A two-helix minibinder against the RimM PRC barrel domain

The starting design was a 65-residue minibinder that laid two helices across strands and loops of the PRC barrel domain of ribosome maturation factor RimM from Photobacterium profundum.

Target: GEEFYWRELYGMSVVTTEGYDLGKVTDILETGSNDVLVVKANLKDAFGQKERLIPFLDEQVIKSIDRTAQRIEVDWDPGF

Starting binder: GVDEEAERAMARFSRAIKNALDRKRARGGGKELSPEDERALRELNQAFHDLFIALIRRSLAKAAQ

In silico complex, binder last:
């Protein structure tokens, strides 16, 4: 089902629309309405974050998922 | 304006999801939800809704320029 589909996102790189590399998907939290990506930050994160919790809101936050490049593009402020 | 509203909505969402995740991690698998857990999930759902609306409003404002 769709839960099996989410396993394909694990390990993908997450990059903002302005080009900032937020890190890699390590988990997906199911909340009952929309899911949330857990993105583990790179060791030298410029914003001091260890992880980010990115809401899976299609079109508004999630701009593209490129399975060939293993990359998710998001419209998200890296300070959160 | 719409940019500030989106930022506030992102901040509220980030706080709500962190609270819900912290509670989930502390509760552990298999345990029943407490009333406080249920309240955290309701707050998260409302924060999701408000964030979605704020982002749509920001997108519409950009399209009108």

On binder helix 1, Met10, Ala11 and Phe13 covered target Pro55, Trp76 and Phe80, while Ile17 and Leu21 rested on target Leu29, Val36 and Leu53. Helix 2 ran from target Thr31 to Gln60. Binder Arg25 and Arg58 formed salt bridges with target Glu51 and Asp75, respectively. All structures and binding changes here were computed, not measured.

The first mutant, Leu44 to His with Ile56 to Thr on helix 2, was predicted to destabilize the complex. His44 still lay against target Thr31, and Thr56 traded packing on target Gln60 for a hydrogen bond. Polar groups may have replaced the hydrocarbon poorly, though neither mutation was tested alone. The starting design remained the current lead.

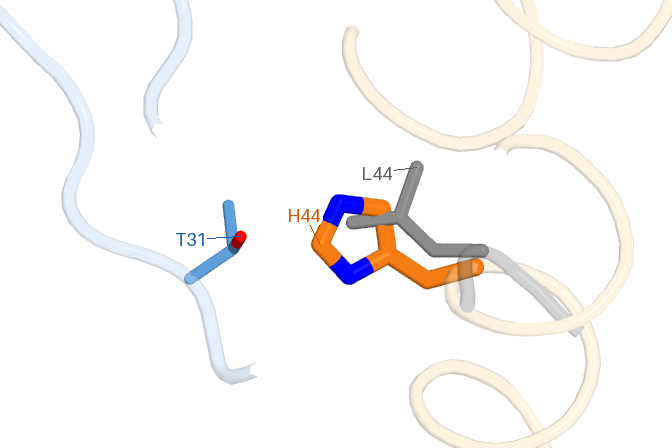
Leu44 to His beside target Thr31, with the old side chain gray, the new one orange and target residues blue. Dashes in these pictures mark polar contacts in a single prediction; some don't hold up in repeat predictions, and the text doesn't count them.

Changing Ala11 to Met and Phe52 to Ile was also predicted to destabilize the complex. Met11 stayed on target Phe80, but Ile52 reached only target Leu57, where the ring had also covered Gln60. Nearby helix 2 packing thinned too.

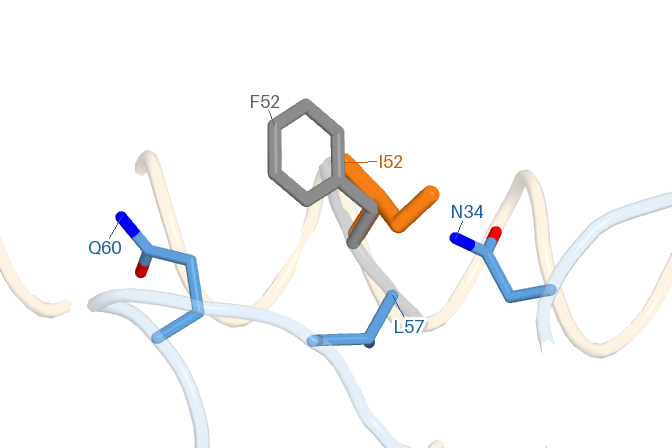
Phe52 to Ile with target Asn34, Leu57 and Gln60.

For Phe13 to Met with Arg25 to Lys, the prediction was strong destabilization. No reliable pose emerged, so the new contacts are unknown. Losing the ring against target Pro55 and Trp76, or shortening the partner of target Glu51, could have been responsible.

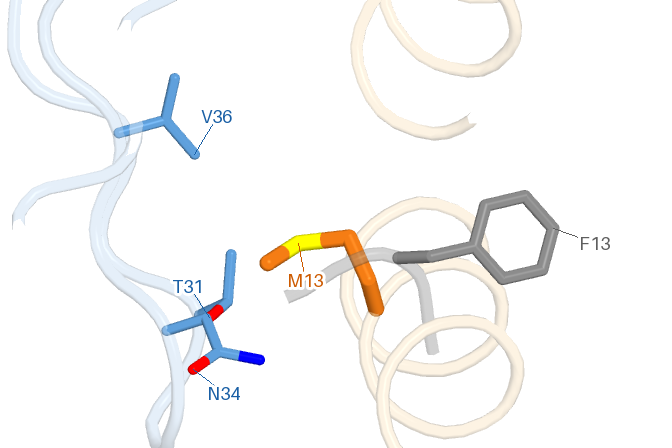
Phe13 to Met with target Thr31, Asn34 and Val36, the earlier binder overlaid on the mutant's pose.

Lys18 to Arg with Leu44 to Phe was predicted to stabilize the complex greatly. On helix 1, Lys18 had only grazed target Leu53, whereas Arg18 lay against it and formed a salt bridge with target Glu51. Phe44 extended the leucine's contact with target Thr31 to Asn34 and Val36, as a broad ring can. Either mutation could have supplied the gain, and both were carried forward.

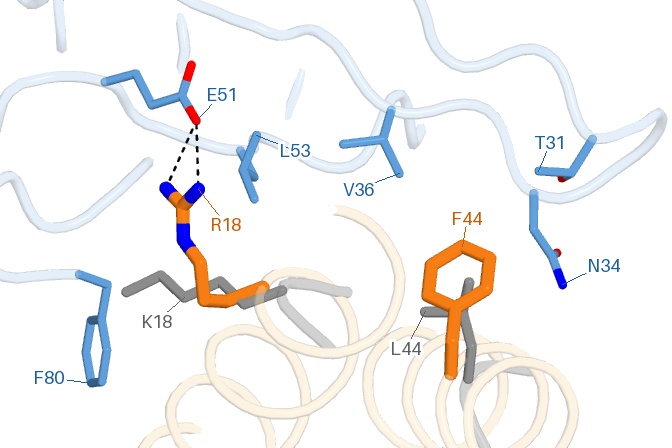
Lys18 to Arg and Leu44 to Phe with target Thr31, Asn34, Val36, Glu51 and Leu53.

Ser14 to Asn, on helix 1, left predicted stability about the same and was not kept. The serine had skimmed target Trp76 and Phe80, and the asparagine skimmed only Phe80, suggesting a peripheral position.

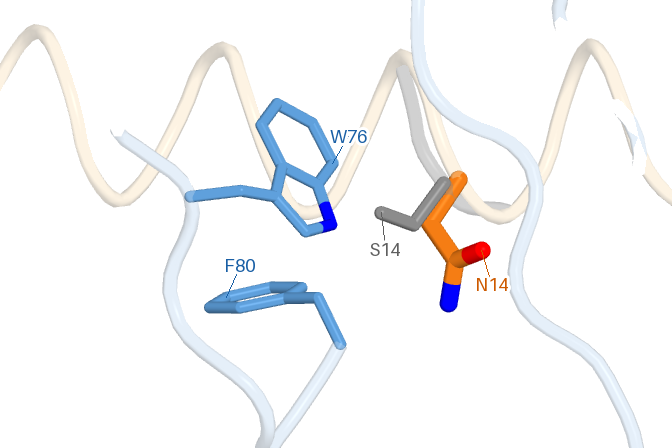
Ser14 to Asn near target Trp76 and Phe80.

Ala20 to Val was predicted to stabilize the complex, and this mutant became the current lead. Neither side chain consistently touched the target, so direct contacts do not explain it. Binder Ile17, a turn away on helix 1, gained contact with target Leu29, which may reflect a small packing adjustment.

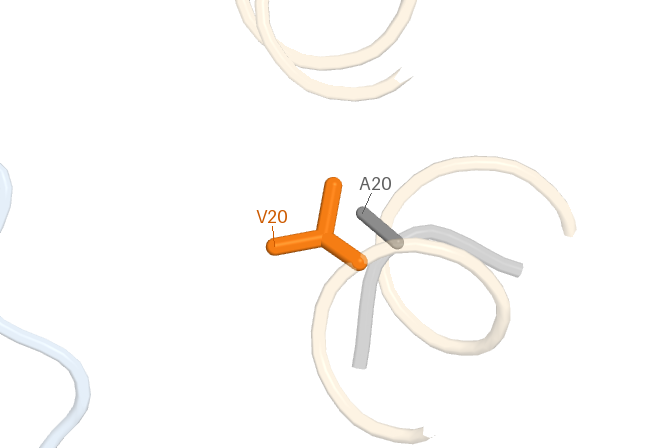
Ala20 to Val, with no target residue near enough to draw.

Glu7 to Leu with Ala11 to Glu made little difference to predicted stability and was set aside. Both helix 1 positions still touched target Phe80, and the negative charge simply moved one turn along.

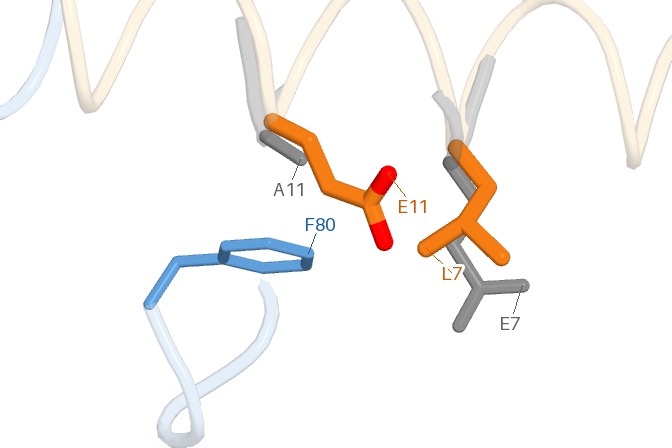
Glu7 to Leu and Ala11 to Glu beside target Phe80.

With Ile56 to Val, the complex was predicted to be about as stable as before, so the lead stood. Valine kept the contact with target Gln60, suggesting that the extra carbon was dispensable.

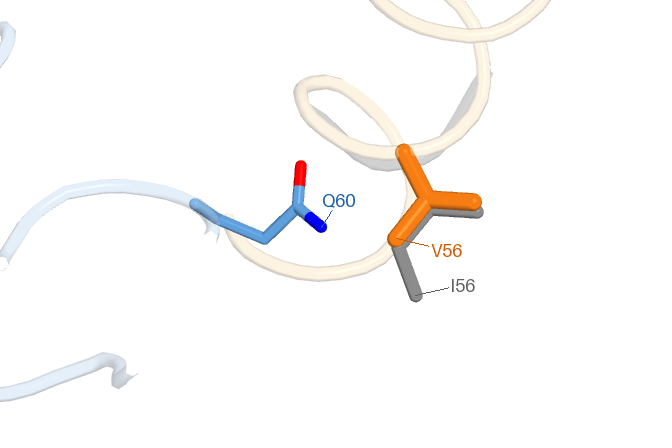
Ile56 to Val beside target Gln60.

Pairing Glu7 to Leu with Phe52 to Glu had essentially no predicted effect, and neither was retained. Leu7 only brushed target Asp77 and Phe80, while Glu52 kept target Leu57 but lost Gln60. Added packing by binder Leu51 and a restored salt bridge from Arg58 to target Asp75 may have compensated.

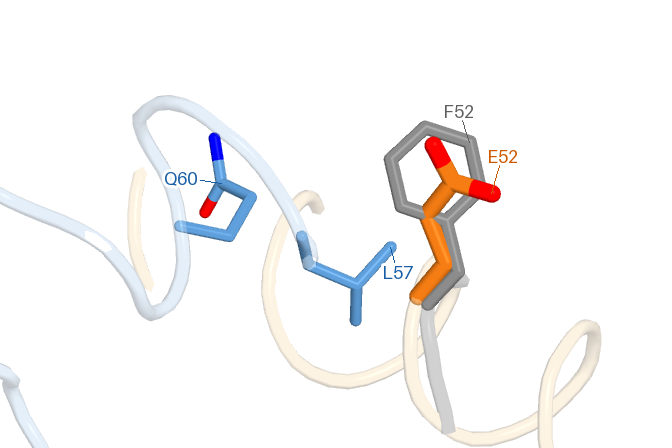
Phe52 to Glu with target Leu57 and Gln60.

Lys24 to Met, on helix 1, was predicted to destabilize the complex severely. The lysine had sat at the fringe of target Leu29, but the binder now adopted a different pose, with Met24 on target Trp76, Asp77 and Phe80. A charged residue at this edge may help set the orientation, where a greasy one invites alternatives.

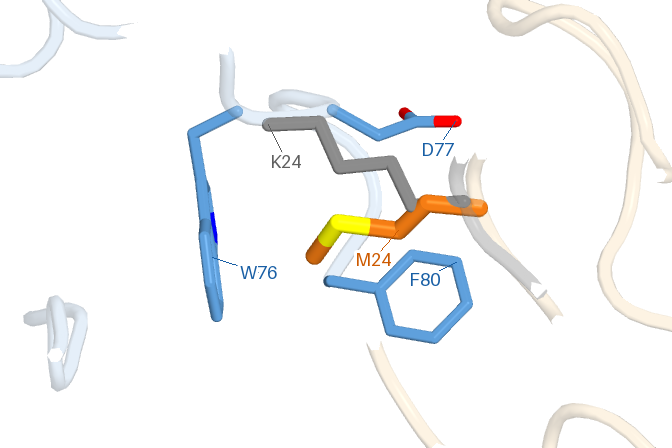
Lys24 to Met with target Trp76, Asp77 and Phe80, the earlier binder overlaid on the mutant's pose.

Ile17 to Phe with Leu55 to Gln gave a large predicted destabilization. Phe17 kept target Leu29, Val36 and Leu53, and Gln55 kept target Gln60, but binder Leu21 lost both of those leucines. The ring may have propped helix 1 away from the strands, although the polar Gln55 could share the blame.

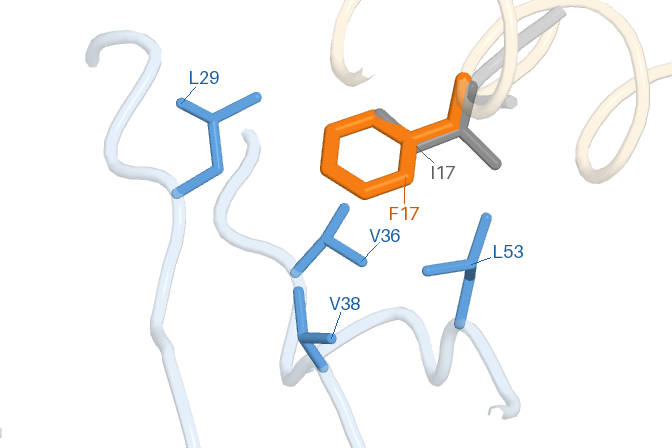
Ile17 to Phe among target Leu29, Val36, Val38 and Leu53.

The mutant combining Ser14 to His and Leu51 to Tyr was predicted to destabilize the complex sharply. His14 settled against target Phe80, while position 51 shifted from target Trp76 to Pro55 and Leu57. Binder Phe13 lost target Val36 and Trp76, so the added bulk may have disturbed packing around the tryptophan.

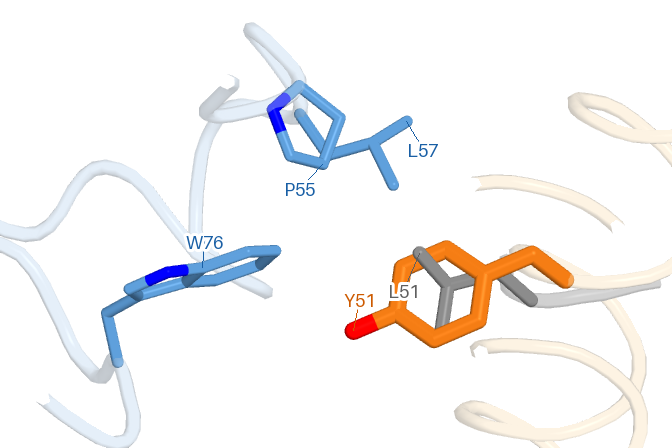
Leu51 to Tyr with target Pro55, Leu57 and Trp76.

Met10 to Pro with Asn45 to Asp was predicted to destabilize the complex. Pro10 still touched target Trp76 and Phe80, and Asp45 kept the hydrogen bond to target Asn34, so these contacts explain little. Proline may have strained helix 1, or the added charge may have suited this acidic target poorly.

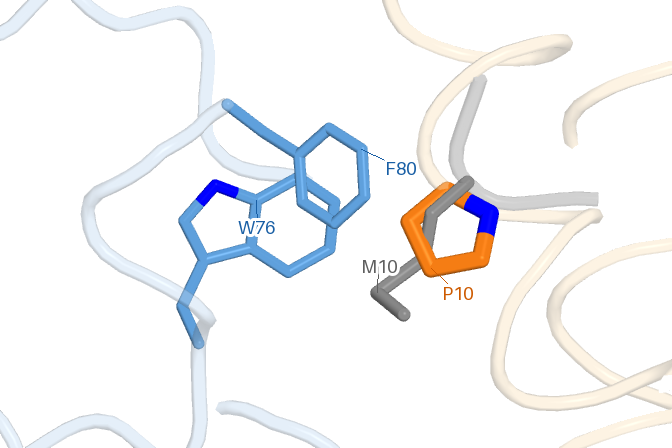
Met10 to Pro beside target Trp76 and Phe80.

For Arg18 to Leu with Phe48 to His, heavy destabilization was predicted, and the binder could not be placed reliably. Leucine cannot form the salt bridge to target Glu51, and histidine is a more polar cover for target Val36, Pro55 and Leu57. Either could account for the result.

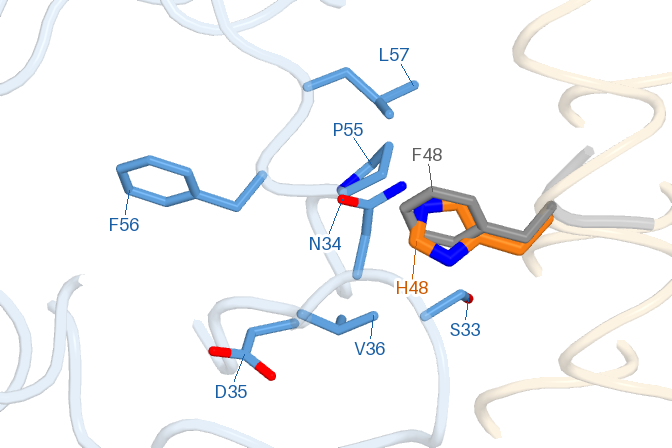
Phe48 to His with target Asn34, Val36, Pro55, Leu57 and their neighbors.

Together, Glu7 to Leu and Ser14 to Asn were predicted to destabilize the complex slightly. Leu7 stayed on target Phe80 and Asn14 grazed it. Binder Phe48 lost target Val36, but the contacts offer no clear cause.

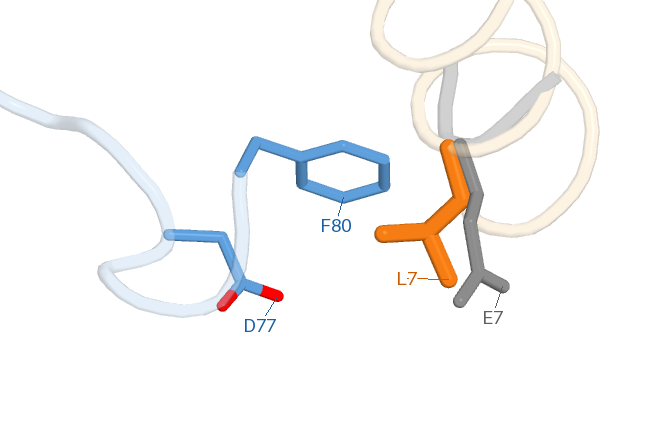
Glu7 to Leu near target Asp77 and Phe80.

Ala11 to Ile with Arg18 to Tyr was predicted to destabilize the complex greatly, leaving its geometry uncertain. Tyrosine lacks the charge that paired with target Glu51, though a branched residue beside target Phe80 might also have interfered.

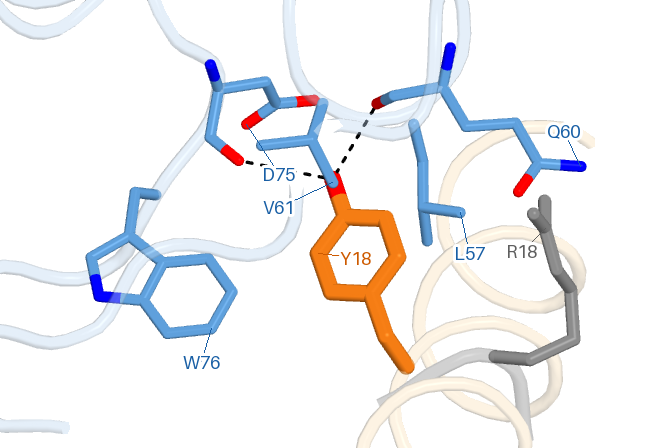
Arg18 to Tyr with target Leu57, Gln60, Val61, Asp75 and Trp76, the earlier binder overlaid on the mutant's pose.

Glu7 to Leu with Ile17 to Ala was predicted to stabilize the complex, and both were kept. Leu7 remained on target Phe80. Ala17 gave up target Leu29 and Val36 while retaining Leu53, and binder Val20, Leu21 and Leu51 gained target Leu29, Val38 and Pro55, respectively. A smaller side chain may have let its neighbors settle closer. Leu7 had brought no gain in other pairings, but neither mutation was isolated.

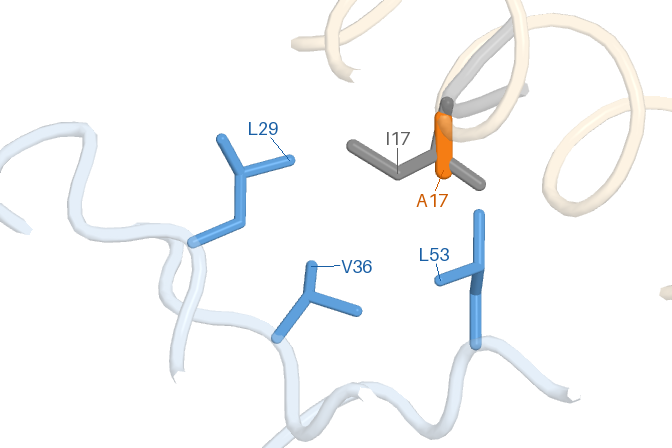
Ile17 to Ala with target Leu29, Val36 and Leu53.

That mutant ranked best overall, with a complex predicted to be far more stable than the starting one. It carried Glu7 to Leu, Ile17 to Ala, Lys18 to Arg, Ala20 to Val and Leu44 to Phe.

Final binder: GVDEEALRAMARFSRAARNVLDRKRARGGGKELSPEDERALREFNQAFHDLFIALIRRSLAKAAQ

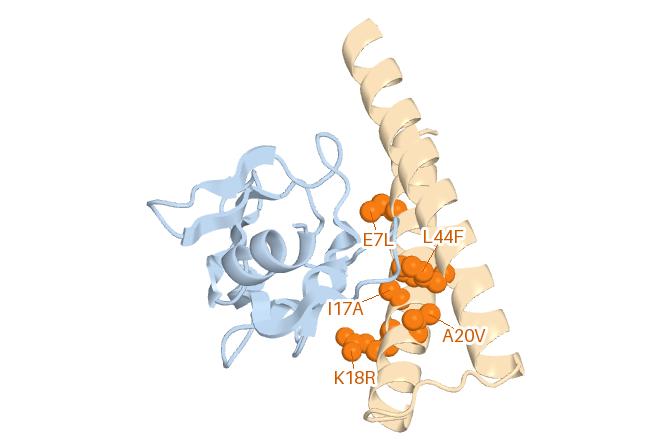
The final complex, with the target pale blue, the binder pale orange and side chains that differ from the start as orange spheres.

For this target, the predictions favored a hydrophobic binder face edged with positive charge. Binder Met10, Phe13 and Leu51 covered the patch around target Trp76, while Phe44 and Phe48 spread their rings over the region from target Thr31 and Asn34 to Pro55 and Leu57. Against the target's strands, the preferred combination was a small residue at binder position 17 with aliphatic Val20 and Leu21, plus Arg18 and Arg25 to pair with target Glu51.

Binder positions 7, 11, 14, 52 and 56 tolerated some substitutions. The predictions argued against methionine at 24 and, with the caution due to paired mutations, against aromatic bulk at 17 or 51, histidine at 44 or 48, proline at 10, and giving up Phe13 or Arg18.